Designing a minibinder for a bacterial ImmA/IrrE family metallo-endopeptidase

The target is an ImmA/IrrE family metallo-endopeptidase from bacteria.

Target sequence: MKHPELTDVFVAAFDRLEPYIEKKYGIPVRIRDVPNPFTGDLDGAEIHVDYDVDPETALFIIAHLFGHTVQWNLSSRARTLGLTPVTPPVAEEVLKELLQYEHEAAQYSITLFHEAGVWELDRWLTDFSACDLAYLSHFYRTGEKREFFSFWTAGTPLLTPLPIPLFFPEKWLSRWDGVVI

Starting binder: GISILEELIPIFEEILQILEQMRNIVRDELKQTDDEEKKEIYDEILKEIFEMRQKVYFILSILRILKEENQ

Computed backbone of the complex, before any changes:
């Protein structure tokens, strides 16, 4: 964990978000075996969280994969980006698209937090999402997987919440691909 | 007091380790079976173990905060 001192806050937020996602959006969050090296998965209708993750990781996964679930239900291009294996190095135009895809998911994640009444984690979600984006950017450019938290920068520009349009969750596709976070 | 915190923290740390061992056992059984009914049962058990781990993490976090505040 990056913030072990906030473990109780992460557990409490998870316990609030998990039932909110299912009740409000009709998207089950399931605790399942997600094949290594991945920590979560989605199919457009469900979110899966790996059994082994710590409370900080668990919270980020459900928030971030919710963002991608919104995207997959709204855009065939978003589904293509999420389902197509990436072979680094990625062409600059595709890289730009992939990074915007990830950033937009985080914008839905912070909206989800606010809707569920979680207002105290904006700084955390922003910095964690920025770390994830930097990790993925390095991977997409180089093919190298560096230690995730080596990309940590505190105090990054706050995420701008993105309104969540009406959608009805559909199962688009889930294979044992996992999600690169 | 402090003596109750010093007593409880190691106990909950041990509970967390036991829960992780239980998860590993059930996960190994899940990966070895082809019976879909058994897989669903093992997934439910793994979900319950995850939820217990979350509660133990929460309790440990509170106990450690209280210990730090009393030192």
């Amino acid at each position: 964990m990056k913030h072990p001192e906030l473990t109780d806050v992460f557990v409490a937020a998870f316990d609030r978000l998990e039932p909110y996602i299912e009740k409000k959006y009709g998207i089950p969050v399931r605790i399942r075996d997600v094949p290594n090296p991945f920590t979560g998965d989605l199919d457009g209708a469900e979110i899966h969280v790996d059994y082994d993750v710590d409370p900080e990781t668990a919270l980020f996964i459900i928030a971030h994969l919710f963002g991608h679930t919104v995207q997959w239900n709204l855009s065939s291009r978003a589904r293509t980006l999420g389902l197509t294996p990436v072979t680094p190095p990625v062409a600059e135009e595709v890289l730009k698209e992939l990074l915007q895809y990830e950033h937009e998911a985080a914008q839905y994640s912070i909206t989800l937090f606010h809707e569920a009444g979680v207002w105290e984690l904006d700084r955390w979600l922003t910095d964690f999402s920025a770390c994830d984006l930097a990790y993925l950017s390095h991977f997409y450019r180089t093919g190298e997987k560096r230690e995730f938290f080596s990309f940590w920068t505190a105090g990054t520009p706050l995420l701008t919440p993105l309104p969540i349009p009406l959608f009805f969750p559909e199962k688009w596709l889930s294979r044992w691909d996992g999600v690169v976070i | 007091g402090i003596s109750i915190l010093e007593e409880l923290i190691p106990i909950f740390e041990e509970i967390l380790q036991i829960l992780e061992q239980m998860r590993n056992i059930v996960r190994d059984e899940l990966k070895q079976t082809d019976d879909e009914e058994k897989k669903e049962i093992y997934d439910e058990i793994l979900k319950e173990i995850f939820e217990m781990r979350q509660k133990v993490y929460f309790i440990l976090s509170i106990l450690r905060i209280l210990k730090e505040e009393n030192q």

Every structure and binding outcome here is a computed prediction, and nothing has been measured.

The first mutant combines L30Y in the binder's first helix with E40M, L46D and K47A in its second. L30 grazes target D33 and Y51, E40 has no steady partner, L46 rests on Y51 and K47 on I31. Is this harmful or helpful to the complex?

Prediction: Very harmful. No reliable binding pose emerges. Putting a charge where leucine meets an aromatic ring may be costly, though no substitution can be singled out.

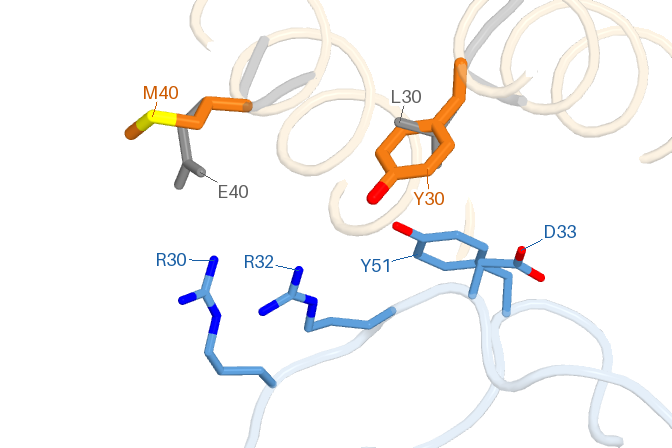
L30Y and E40M overlaid on the starting pose near target R30, R32, D33 and Y51, with old side chains gray, new ones orange and target residues blue. Here and below, any dashes link polar atoms that lie close in one sampled model; some don't hold up in repeat predictions, and the text doesn't count them.

R23L, R27N and L30Y all sit in the first helix. Both arginines form salt bridges with target D52, and R23 also leans on Y51. Is binding impaired?

Prediction: Not at all; it's enhanced, and this becomes the working design. L23 lies against target Y51, N27 hydrogen-bonds to D33, and Y30 to R32. Elsewhere, binder N24, D43 and K47 gain polar links to target Y51, R30 and E18, respectively. This wider network probably outweighs the lost bridges.

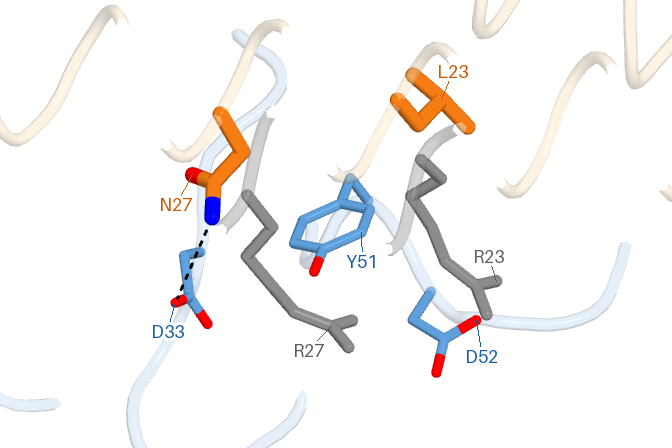
R27N and R23L beside target D33, Y51 and D52.

Next come N24H, N27T, K31Q and, in the second helix, Q54R. N24 hydrogen-bonds to target Y51, N27 and K31 engage D33, and Q54 touches V11. Is it true that binding would be unaffected?

Prediction: No, it would drop. H24 keeps its hydrogen bond and R54 pairs with target D15, but T27 and Q31 give up their polar links to D33, perhaps the greater loss.

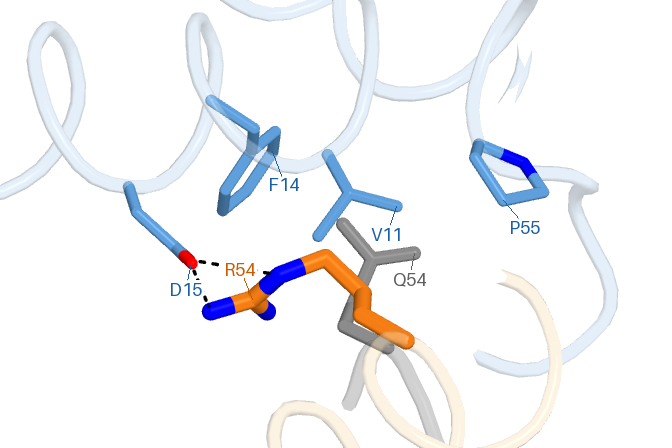
Q54R with target V11, F14, D15 and P55.

Consider Y30F, K31P, Q54G and S61D. The old residues meet target R32, D33, V11 and, through hydrogen bonds from S61, D8. Does binding get worse or better?

Prediction: Much worse, most likely, with no dependable pose. Proline and glycine tend to destabilize helices, and D61 would face the like-charged target D8.

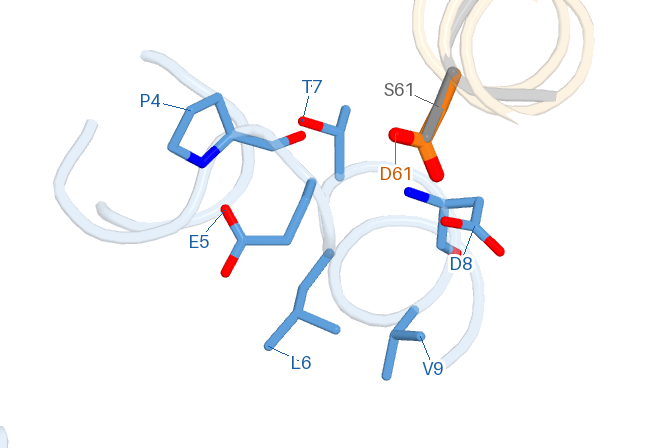
S61D overlaid on the working design's pose, by target residues P4 to V9.

L23V, F50Y and Q54M alter the residues touching target Y51, the hydrophobic F14/I31/Y51 patch and V11, respectively. Do they harm or help the complex?

Prediction: They harm it greatly, leaving the binder's placement uncertain. The patch may have no room for tyrosine's hydroxyl, and valine suits helices less well than leucine.

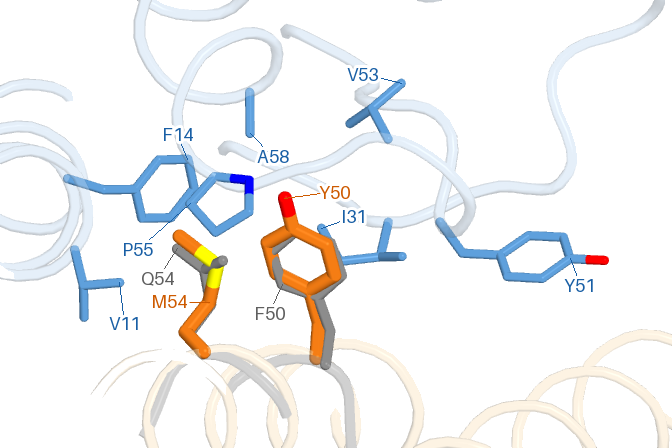
F50Y and Q54M among target V11, F14, I31 and Y51.

Now take N27K, R53Q, F58L and I62D. N27 hydrogen-bonds to target D33 and R53 to the backbone of Y51 and V53, while F58 and I62 lie against D8, F58 also reaching V11. Is binding impaired?

Prediction: Yes, severely, and no convincing complex forms. Repulsion between D62 and target D8 is plausible, as is the loss of arginine's reach.

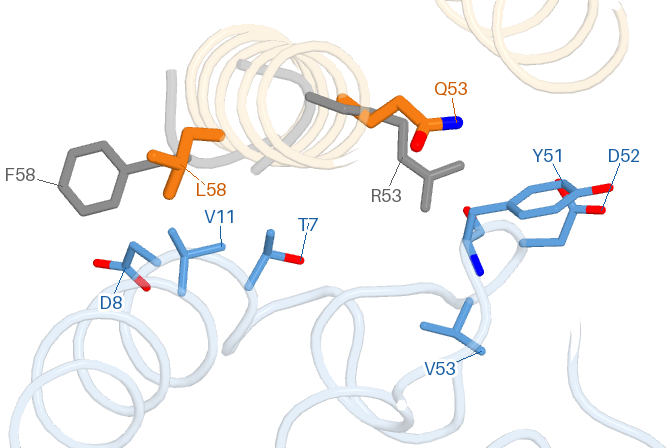
F58L and R53Q near target D8, V11, Y51 and V53.

E20K falls in the first helix, and F58V, I65M and N70L in the second. E20 and N70 lack steady partners, F58 covers target D8 and V11, and I65 brushes E5 and D8. Would these leave binding unaffected?

Prediction: No, binding would rise, making this the working design. K20 forms a salt bridge with target D52, V58 fits against T7, D8 and V11, and M65 meets E5; L70 stays unengaged. Better charge matching and a snugger fit probably compensate for lost polar links to target D33.

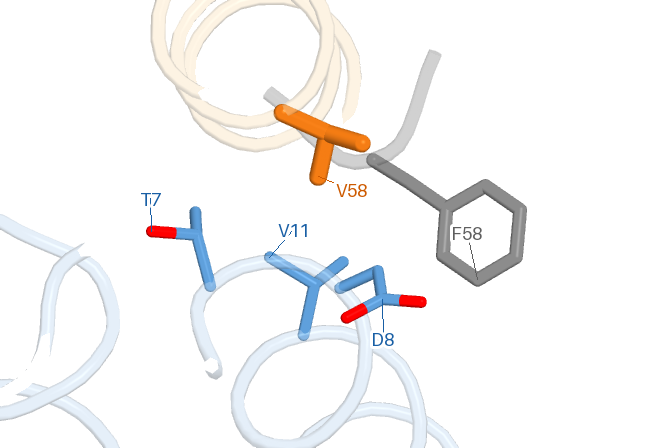
F58V against target T7, D8 and V11.

R53N, Q54E and M65L all lie in the second helix. R53 now pairs with target D52, Q54 touches V11 and P55, and M65 touches E5. Is binding worse or better?

Prediction: Far worse, most likely. N53 loses contact, L65 only skims target E5, and E54 sits near D15. Removing a positive charge and adding a negative one probably suits this acidic surface poorly.

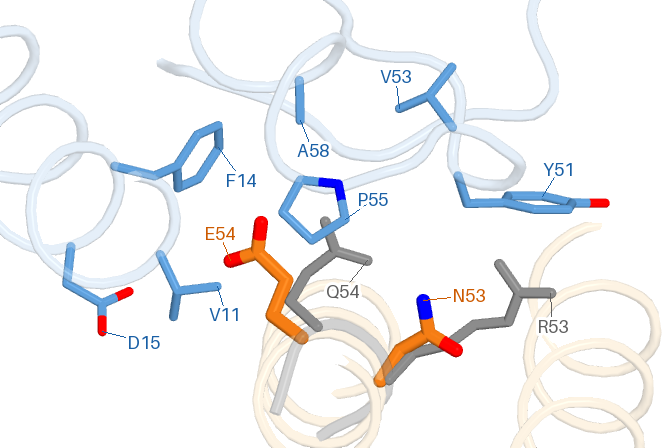
Q54E and R53N near target V11, D15, Y51 and V53.

Another mutant carries L46A, K47E, F50A and Y57L. L46 grazes target I31 and R32, K47 bridges E18 and E22, F50 fills the hydrophobic patch, and Y57 rests on D54 and P55. Is it harmful or helpful?

Prediction: Strongly harmful, with no trustworthy pose. Shrinking both aromatics likely strips away much of the packing, on top of the charge reversal.

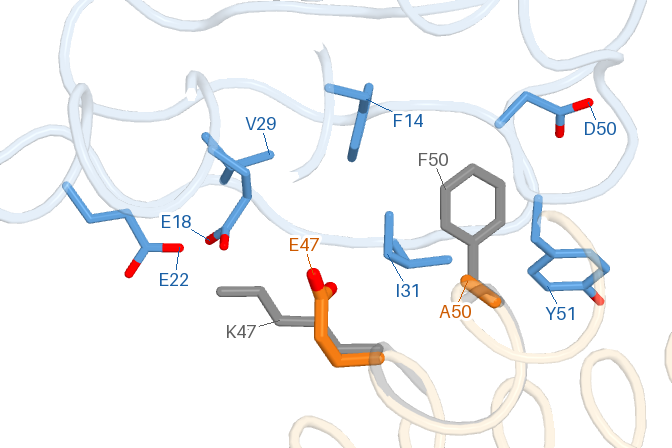
F50A and K47E overlaid on the working design's pose, near target F14, E18, E22 and I31.

K20Q, Y57S and S61N replace the partners of target D52, D54/P55 and T7, respectively. Do they impair binding?

Prediction: Yes, greatly. Q20 shifts to target Y51, S57 hardly reaches P55, and N61 stays on T7. Both K20 and R53 lose their bridges to target D52, which, along with the missing ring, may explain the decline.

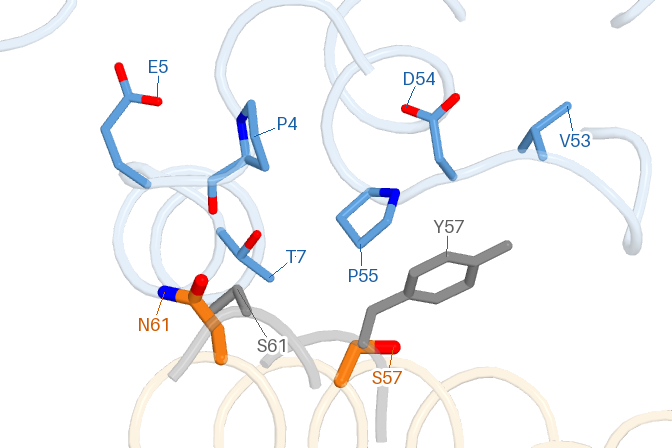
Y57S and S61N near target T7, D54 and P55.

In N24S, D43G, L46W and Y57F, N24 is the hydrogen-bond partner of target Y51 and D43 bridges R30 and R32. L46 skims I31 and R32, and Y57 covers D54 and P55. Is it true that binding would be unchanged?

Prediction: No, it would fall sharply. F57 keeps tyrosine's contacts and W46 lies across target I31, R32 and D33, but S24 and G43 lose their polar links, the likelier cause.

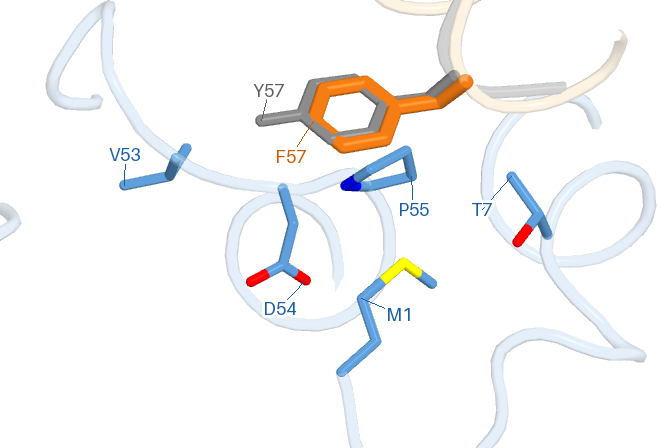
Y57F beside target D54 and P55.

Y30K, K47E, Y57V and V58A change the residues facing target R32, E18/E22, D54/P55 and T7/D8/V11, respectively. Does binding get worse or better?

Prediction: Worse, most likely. E47 finds a new salt bridge with target R32, but K30 puts a like charge beside that arginine. V57 leaves target D54 and P55 for T7, which A58 no longer reaches. The new bridge apparently cannot cover these losses.

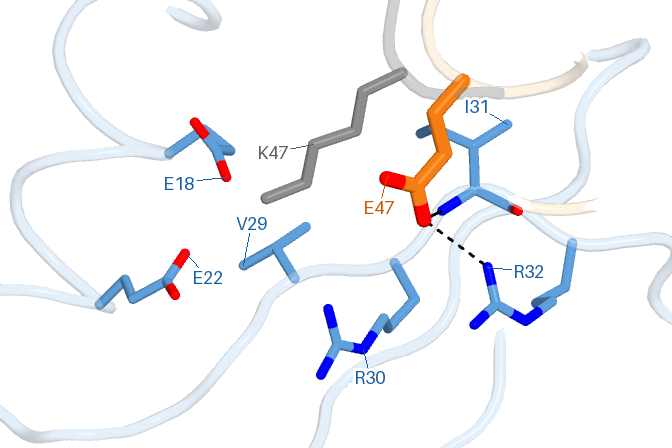
K47E with target E18, E22, I31 and R32.

K47A, F50A, R53E and Y57F run along the second helix, whose old residues meet target E18/E22, the hydrophobic patch, D52 and D54/P55. Are they harmful or helpful?

Prediction: Very harmful; the model cannot place the binder reliably. The alanines remove charge pairing and bulk, and E53 would probably repel target D52.

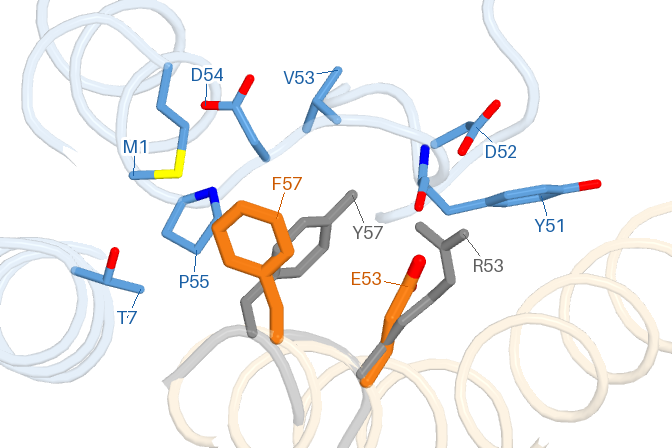
Y57F and R53E overlaid on the working design's pose, near target D52, D54 and P55.

L46Q, K47R and F50L cluster together. L46 brushes target I31 and R32, K47 holds E18, E22 and the V29 backbone, and F50 sits in the patch. Is binding impaired?

Prediction: Yes, badly, with no settled pose. Position 47 stays positive and 50 stays hydrophobic, so shape may matter too, though Q46 could also contribute.

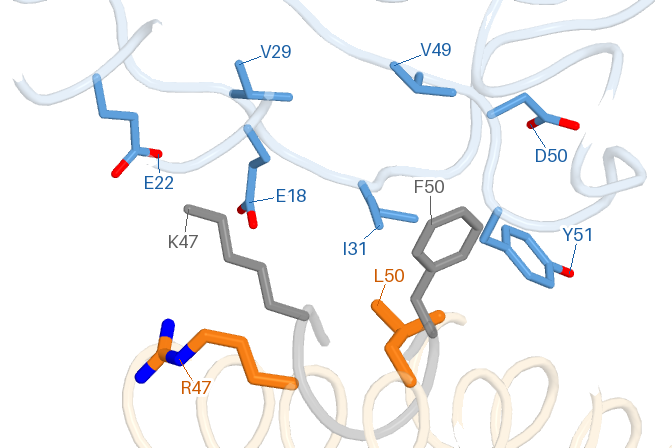
F50L and K47R near target E18, E22, I31 and Y51.

Take Y30F, L46F and Y57W. Y30 hydrogen-bonds to target R32, L46 lightly touches I31 and R32, and Y57 lies on D54 and P55. Would binding be unaffected?

Prediction: Yes, essentially, so the working design stays. F30 still rests on target R32 without the hydrogen bond, F46 meets I31 and Y51, and W57 extends to M1. These positions seem to tolerate different aromatics, though gains and losses may cancel.

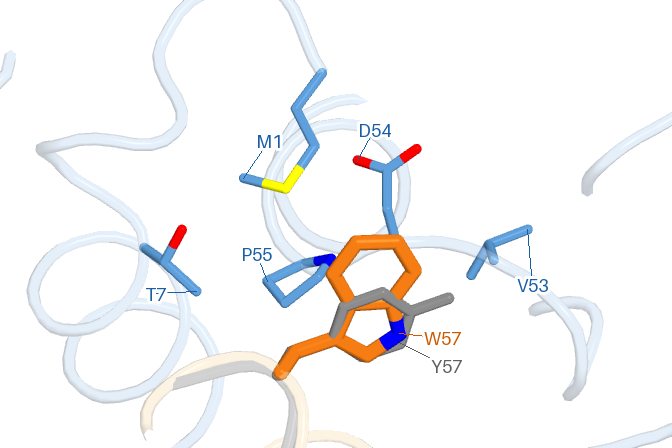
Y57W with target M1, D54 and P55.

The best design carries E20K, R23L, R27N, L30Y, F58V, I65M and N70L, and is predicted to bind far better than the start.

Final binder: GISILEELIPIFEEILQILKQMLNIVNDEYKQTDDEEKKEIYDEILKEIFEMRQKVYVILSILRMLKEELQ

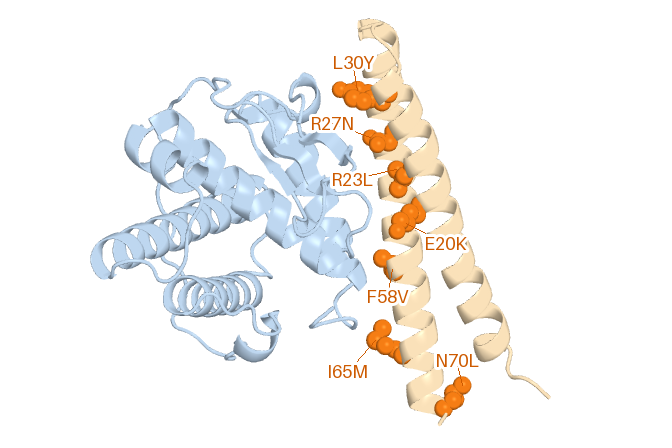
The final complex, target pale blue and binder pale orange, with side chains that differ from the start as orange spheres.

Because substitutions come in groups, single-position lessons are inferences. The predictions favor phenylalanine at binder position 50, on target F14, I31, Y51 and V53, ringed by complementary charges: K20 and R53 for target D52, K47 for E18 and E22, and D43 for R30 and R32. They also favor L23, N24 and N27 around target Y51, aromatics at binder positions 30 and 57, and Q54, V58, S61 and M65 along the target surface from V11 to E5. They disfavor shrinking the aromatics at 50 and 57, adding acids near target D8, D15 or D52, and putting glycine or proline in the helices.